A minibinder for a pyridoxamine 5'-phosphate oxidase domain protein

The target is a pyridoxamine 5'-phosphate oxidase N-terminal domain-containing protein from Actinomycetes: MNAQRPRKDEEDPASGAGPAGGTPAAPFDPRALLAEARLGVLATIKADGRPQLSPVMPFYDRDTDTLHVSMTEGRAKTANLRRDPRASLEVTGPDGREWATAEGTAELVGPGTDPHGAEVDALVEYYRRAAGEHPDWDEYRATMVTDRRVLMTMKVDHVYGARLG

We start from this 70-residue minibinder: QERFELTPEQFDVLEDALDIVDPDDDDGENIFDLTEHFARHGFSEPLIRYLVGQIMRILRKIRRIQEQQQ

The two are predicted to dock like this:
């Protein structure tokens, strides 16, 4: 009851003991939402400084605290990031009650011209982590070259979000 | 941890869907095109409803923001 707690980074089950007989709900964790989300909105900076918004499939790597997005060379978002690598990526929970935004500086790898080069290797490793084993890696590698695919990786510098309701 | 799991083939189909949709297209057109796209690739009806719903929420959000910036 009295908050003579010396630490704030750890919660014991005994703190705030509720008559409900259960552990209080965990605080909202925006990184957990980044890890769950399969769809999001990427914000990039246009030449005139206004944001450009694009639907994307993000993959959050919790071990490295990085967000990854596969995109095509020549898209507006890709051109924006080559000019100004600052980006924000927003995700929303499945019922619309939670959201998170991650901010950082993007690195772009690709497009590769060699299906067995480092640029395409990076896309293969991204795919393996995000989706699993591709049924035909040779076809995937050729497609990444033909489609001029680019891998965006963004270290998360800041993350914020909320649960609504 | 995840609300749904996709096979690698389903992941490809979803990535392609994001190339198909246009925030400026009519909602009915986007809904029909997405539903047909997922159905042709054998997605279950519950998964189709879920994914189409999620994509359409994103498209409507983007469209609304872009219209306010005009």
């Amino acid at each position: 009851m009295n908050a003579q707690r010396p630490r704030k980074d750890e919660e014991d089950p005994a703190s705030g003991a509720g008559p409900a007989g259960g552990t209080p709900a965990a605080p909202f964790d925006p990184r957990a939402l980044l890890a769950e989300a399969r769809l999001g909105v990427l914000a990039t900076i246009k030449a005139d400084g206004r944001p450009q918004l694009s639907p994307v499939m993000p993959f959050y790597d919790r071990d490295t605290d990085t967000l990854h997005v596969s995109m095509t060379e020549g898209r507006a978002k890709t051109a924006n990031l080559r000019r100004d690598p600052r980006a924000s990526l927003e995700v929303t929970g499945p019922d619309g009650r939670e959201w998170a935004t991650a901010e950082g500086t993007a690195e772009l790898v690709g497009p590769g011209t060699d299906p067995h080069g480092a640029e395409v290797d990076a896309l293969v490793e991204y795919y393996r982590r995000a989706a699993g084993e591709h049924p035909d890696w040779d076809e995937y590698r050729a497609t990444m070259v033909t489609d001029r695919r680019v891998l965006m990786t963004m270290k998360v510098d800041h993350v914020y979000g909320a649960r609504l309701g | 941890q995840e609300r749904f799991e996709l096979t690698p083939e389903q992941f490809d189909v979803l990535e392609d869907a994001l190339d198909i949709v246009d925030p400026d297209d009519d909602d009915g057109e986007n809904i029909f095109d997405l539903t047909e796209h997922f159905a042709r690739h054998g997605f279950s009806e519950p998964l189709i409803r879920y994914l189409v719903g999620q994509i359409m929420r994103i498209l409507r959000k983007i469209r609304r923001i872009q219209e306010q910036q005009q």

The site spans a strand surface on the target, including Leu39, Val41, Leu53 and Pro55, with Met57 alongside, a helix bearing Tyr126 and Tyr127, and the basic residues Arg75 and Arg149. The binder meets it mainly through its first and third helices. Every structure and binding effect here is predicted; nothing is measured. We compare each mutant with the parent sequence, meaning the best design so far.

We begin with p.Tyr50Trp, which ranks about level with the parent sequence. The binder's Tyr50, in the third helix, only grazes target Pro94, and tryptophan finds no lasting partner, so the larger ring seems to have little to work with. We keep tyrosine.

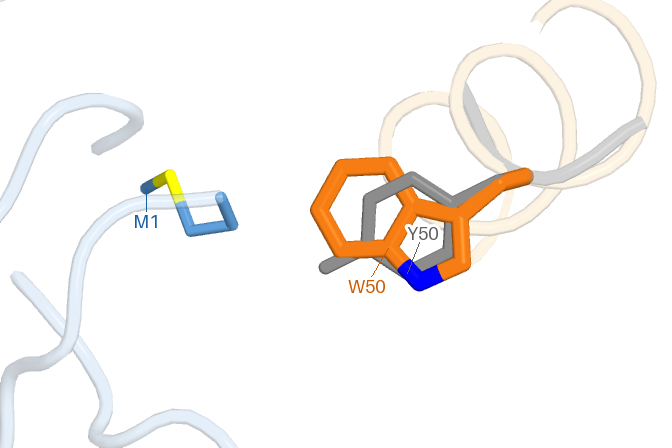
The p.Tyr50Trp replacement with target Met1, the old binder overlaid on the new pose; in close-ups the old side chain is gray, the new one orange and target residues blue. In every panel, a dashed line is a polar contact in that particular model; only those that persist from model to model count as bonds in the text.

With p.Leu6Trp, predicted affinity is essentially unchanged. Leu6, in the binder's opening loop, has no stable contact, whereas tryptophan lies against target Arg38, Leu39 and Met57. Extra contact does not automatically make a better design, and leucine stays.

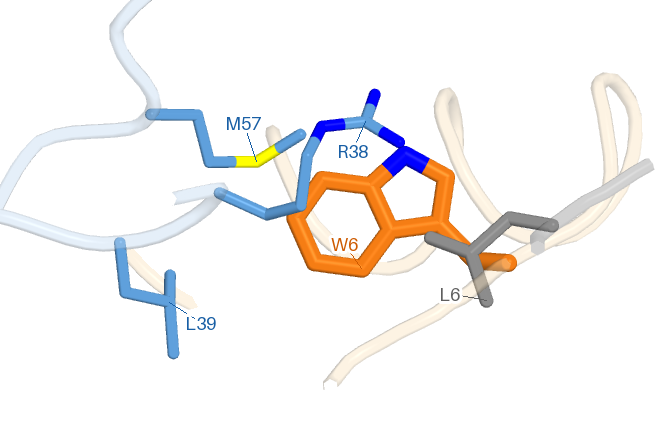
The p.Leu6Trp replacement with target Arg38, Leu39 and Met57.

Next door, p.Thr7Trp is expected to reduce affinity, and we discard it. Neither side chain holds on to the target, though binder Phe4 loses its packing against target Arg38. Threonine often caps the start of a helix, so the cost may lie within the binder.

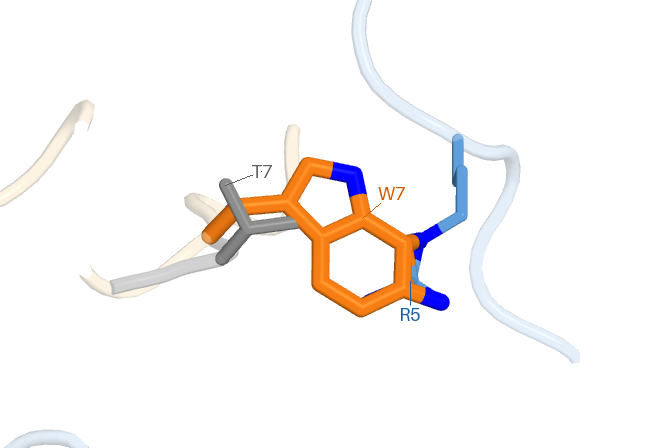
The p.Thr7Trp replacement with target Arg5.

The mutant p.Ile62Trp ranks lower and is also dropped. From the binder's third helix, Ile62 rests on target Val41, Leu53 and Ser54. With tryptophan, the complex cannot be modelled reliably, which suggests, without showing, that the ring is too large for this spot.

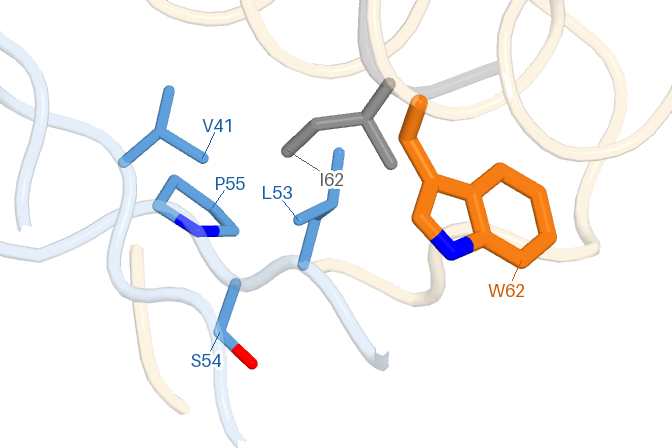
The p.Ile62Trp replacement with target Val41, Leu53, Ser54 and Pro55.

Together, p.Phe11Val and p.Leu18Gln in the first helix are predicted to bind worse. The binder's Phe11 spans target Met57, Tyr127, Ala130 and Ala131, while valine reaches only Ala131. At binder position 18, glutamine keeps target Val56 and Met57 and hydrogen-bonds to the Ser70 backbone, but gives up leucine's contacts with Leu39 and Pro55. Either loss of nonpolar packing could be responsible, and we keep neither replacement.

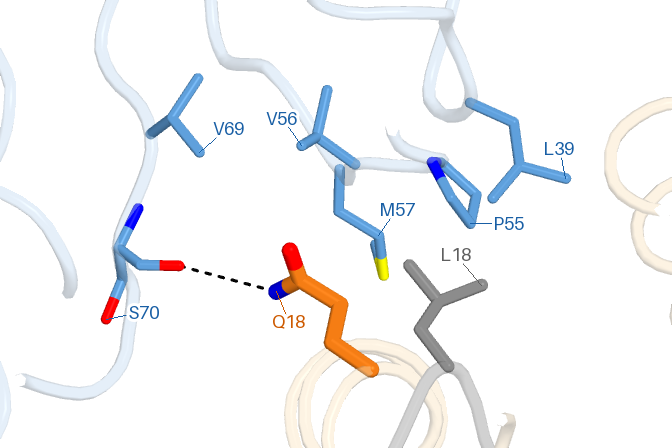
The p.Leu18Gln replacement with target Leu39, Pro55, Val56, Met57 and Ser70.

On its own, p.Leu18His ranks lower. Of leucine's partners on the target, histidine retains only Val56, and the binder shifts its pose. Both polar substitutes lose Leu39 and Pro55, so this patch probably prefers an aliphatic side chain. Leucine remains.

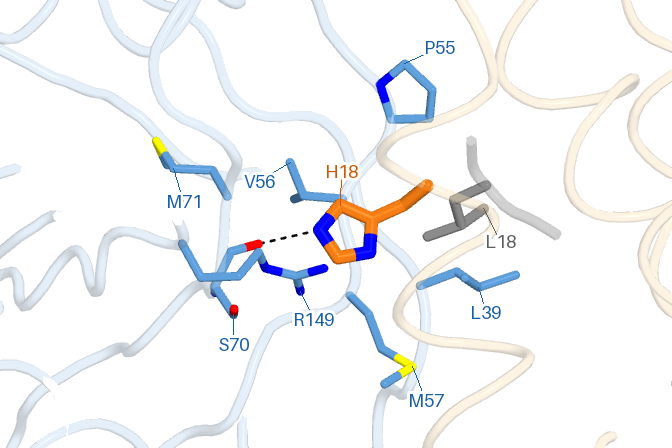
The p.Leu18His replacement with target Leu39, Pro55, Val56 and Met57.

One residue along, p.Asp19Glu is expected to enhance affinity. The binder's aspartate forms a salt bridge with target Arg75. Glutamate keeps that bridge, adds others to Lys77 and Arg149, and hydrogen-bonds with Thr72 and, through backbone, Arg75. An extra methylene apparently carries the same charge further into this basic cluster. This mutant becomes the parent sequence.

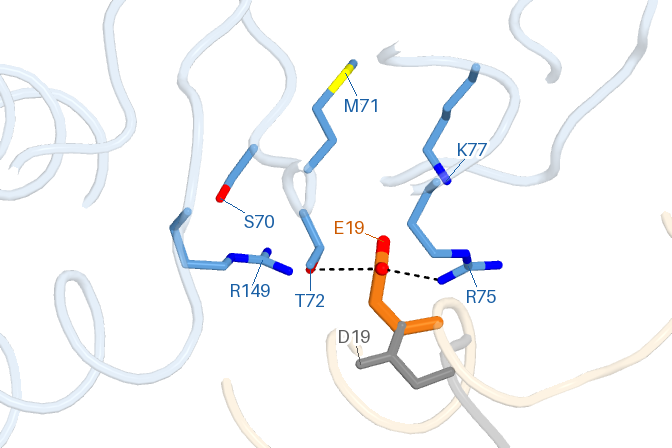
The p.Asp19Glu replacement with target Thr72, Arg75, Lys77 and Arg149.

The pair p.Pro8Met and p.Arg57Trp is predicted to bind worse and is set aside. In the binder's first helix, methionine keeps proline's backbone hydrogen bond to target Tyr127, but packs against Ala131, Gly132 and Glu133 instead of that tyrosine. In the third helix, tryptophan trades arginine's hydrogen bond to the target's Pro94 backbone for contact with Thr92. We cannot separate the two effects.

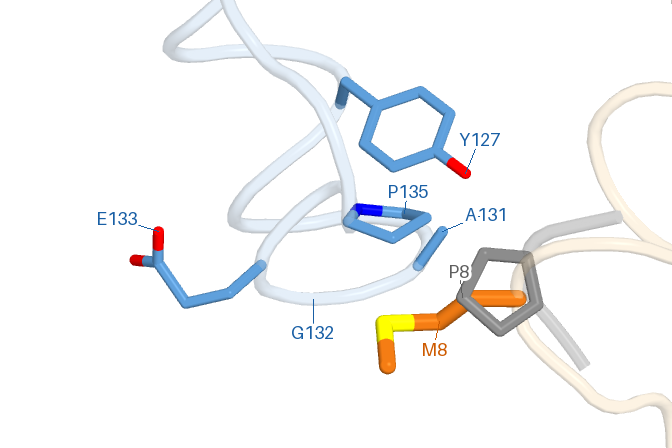
The p.Pro8Met replacement with target Tyr127, Ala131, Gly132 and Glu133.

Combining p.Val21Leu with p.Ile62Phe gives a mutant that ranks far lower, and we drop it. Binder loop position 21 just brushes target Pro55 either way. Phenylalanine meets the same target residues as isoleucine, Val41, Leu53, Ser54 and Pro55, while binder Leu18 loses target Leu39. The contacts hardly explain so large a fall. Crowding at position 62 would fit the tryptophan result, but Leu21 may contribute.

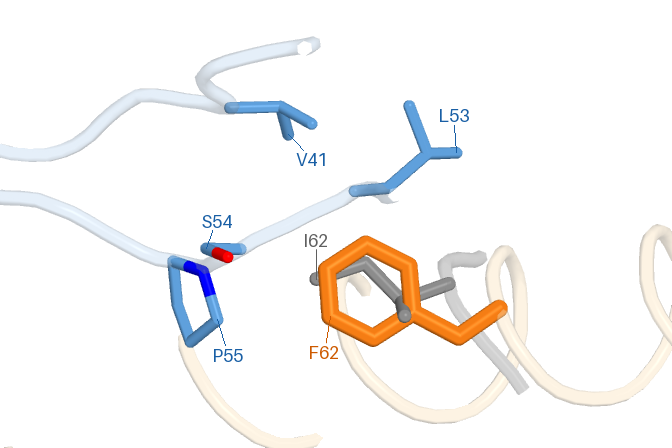
The p.Ile62Phe replacement with target Val41, Leu53, Ser54 and Pro55.

For p.Glu9Ala, we see no clear change in predicted binding. In the binder's first helix, glutamate skims target Pro135 and alanine skims Tyr127, so the position looks peripheral. The parent sequence stands.

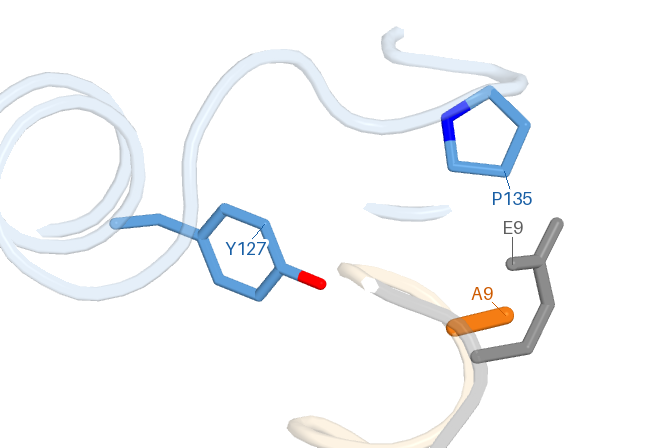
The p.Glu9Ala replacement with target Tyr127 and Pro135.

A helical turn away, p.Asp12Glu is predicted to bind better and gives us a new parent sequence. Like aspartate, glutamate packs against target Tyr127 and hydrogen-bonds to His134, though the bond to Tyr127 now involves backbone. Binder Pro8 moves its packing from target Tyr127 to Glu133. Meanwhile, binder Glu15 and Glu19 lose their salt bridges to target Arg149, and binder Asp16 approaches the like charge of target Asp147. The longer side chain may seat the helix more comfortably, but the contacts offer no clear explanation.

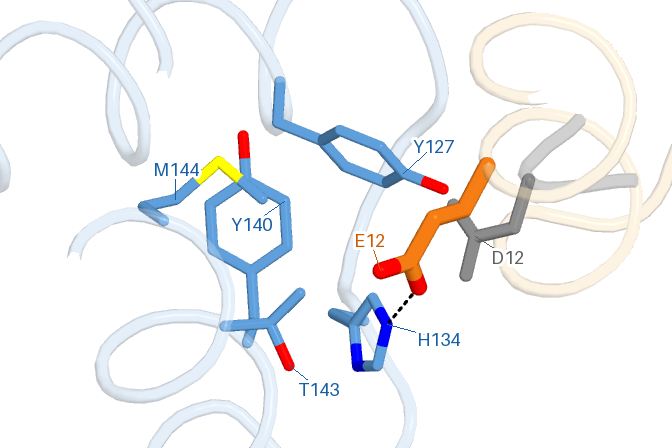
The p.Asp12Glu replacement with target Tyr127, His134 and Tyr140.

In the third helix, p.Gln54Glu with p.Ile58Val ranks higher, and both enter the parent sequence. Binder position 54 stays at the fringe of target Leu39, and valine covers Leu39 and Pro55 just as isoleucine does. With the partners unchanged, we cannot say whether the added charge, the smaller side chain or both are responsible.

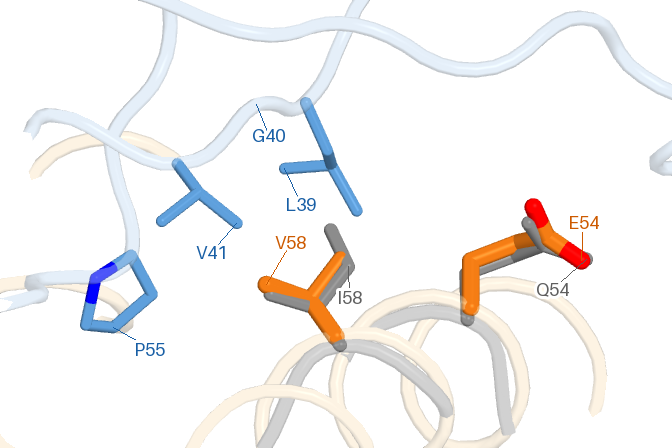
The p.Gln54Glu and p.Ile58Val replacements with target Leu39, Val41 and Pro55.

The combination of p.Gln10Glu and p.Lys61Arg leaves expected affinity about where it is. Binder position 10, in the first helix, stays clear of the target. In the third helix, arginine preserves lysine's salt bridge to target Glu90 but loses its hydrogen bond to Thr92. Either base seems able to serve Glu90, and the pair is not adopted.

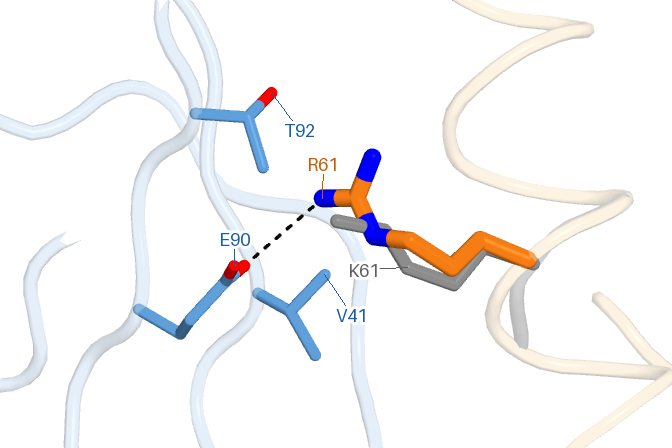
The p.Lys61Arg replacement with target Val41, Glu90 and Thr92.

Near the binder's N-terminus, p.Arg3Gln ranks much the same as the parent sequence. Arginine makes only glancing contact with target Glu36, and glutamine makes none that persists, so there seems little to lose. We retain arginine.

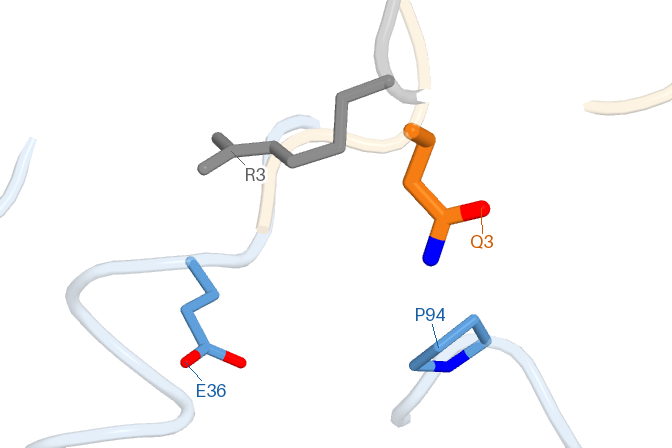
The p.Arg3Gln replacement with target Glu36 and Pro94.

Taken together, p.Phe4Pro, p.Leu59Ala and p.Lys61Arg are expected to enhance affinity, and all pass into the parent sequence. Proline keeps the binder loop's backbone hydrogen bond to target Arg38, and neighboring binder Arg3 now packs against Arg38 and bonds to the target's Glu36 backbone. In the third helix, alanine gives up leucine's contact with target Pro55, which binder Leu18 now reaches. Arg61 again pairs with target Glu90, without the Thr92 bond. A stiffer loop or easier packing around Pro55 could explain the gain, but no replacement is tested alone.

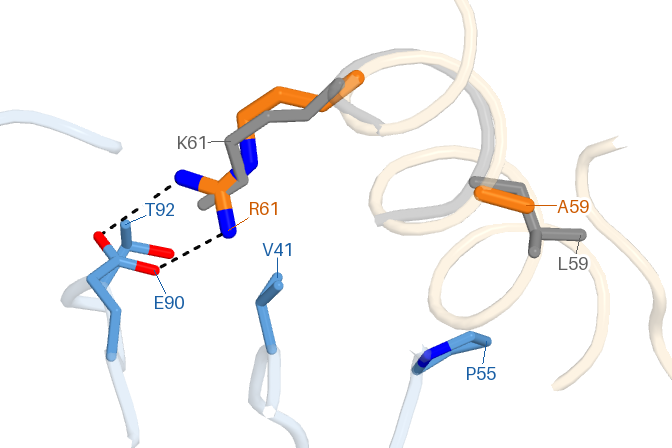
The p.Lys61Arg and p.Leu59Ala replacements with target Pro55, Glu90 and Thr92.

With p.Glu19Gln, the mutant is predicted to bind far worse, so glutamate stays. In the parent sequence, binder Glu19 packs against target Met71 and Thr72, hydrogen-bonds to Thr72 and forms salt bridges with Arg75 and Lys77. Glutamine keeps only the backbone hydrogen bond with Arg75, and binder Leu18 slips off target Pro55. Because glutamine is nearly the same size, we infer that charge is crucial, while the aspartate comparison suggests that reach matters too.

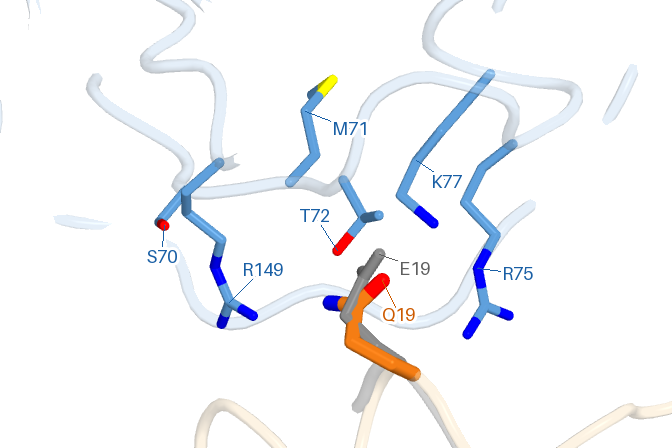
The p.Glu19Gln replacement with target Met71, Thr72, Arg75 and Lys77.

We return to p.Arg3Gln in the current parent sequence, and its predicted affinity is again about unchanged. Glutamine still packs against target Arg38. It loses the hydrogen bond to the target's Glu36 backbone but also removes a positive charge beside Arg38, and these effects may cancel. Arginine is kept.

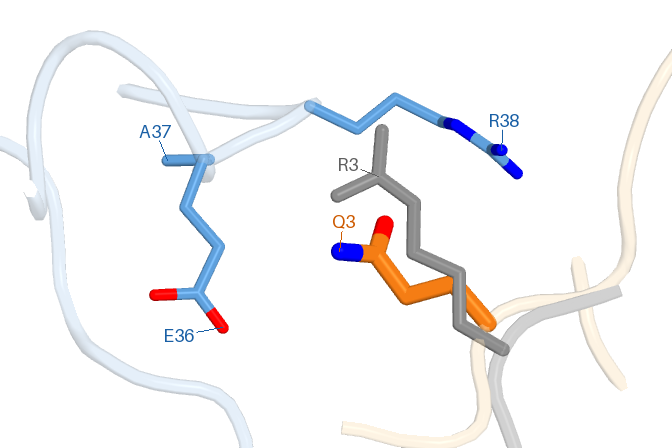
The p.Arg3Gln replacement with target Glu36, Ala37 and Arg38.

The best design carries p.Phe4Pro, p.Asp12Glu, p.Asp19Glu, p.Gln54Glu, p.Ile58Val, p.Leu59Ala and p.Lys61Arg. It ranks far higher than the starting design, and its interface is predicted with confidence. Its sequence is: QERPELTPEQFEVLEDALEIVDPDDDDGENIFDLTEHFARHGFSEPLIRYLVGEIMRVARRIRRIQEQQQ

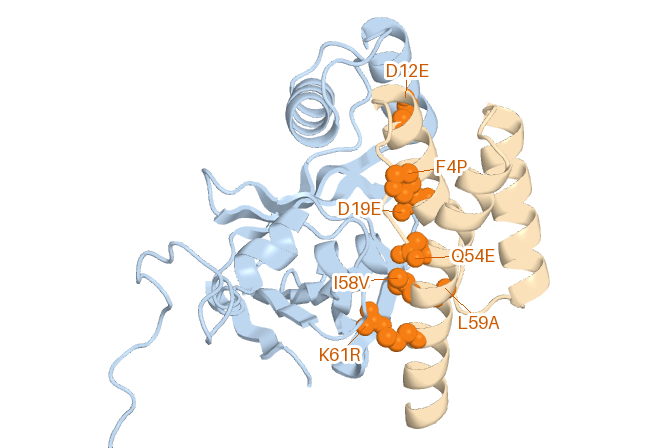
The whole final complex, with the target pale blue, the binder pale orange and side chains that differ from the start as orange spheres.

So what does this target want from a binder? The predictions most clearly favor a long, negatively charged side chain at binder position 19, facing target Thr72, Arg75 and Lys77. They also prefer glutamate to aspartate at binder position 12, beside target Tyr127 and His134.

For nonpolar packing, they favor binder Leu18 across target Leu39, Pro55, Val56 and Met57, and binder Ile62 against target Val41, Leu53, Ser54 and Pro55. Binder Phe11 against target Met57 and Tyr127, and the small binder Val58 on target Leu39 and Pro55, complete that surface, though neither is tested alone. Binder Glu15 keeps its hydrogen bond to target Tyr126, and either lysine or arginine at binder position 61 pairs with target Glu90.

The predictions argue against neutralizing binder position 19, making position 18 polar, or putting a large aromatic ring at position 62. Added bulk at the margins is no shortcut either: tryptophan brings no predicted gain at binder positions 6 and 50, and a predicted loss at position 7.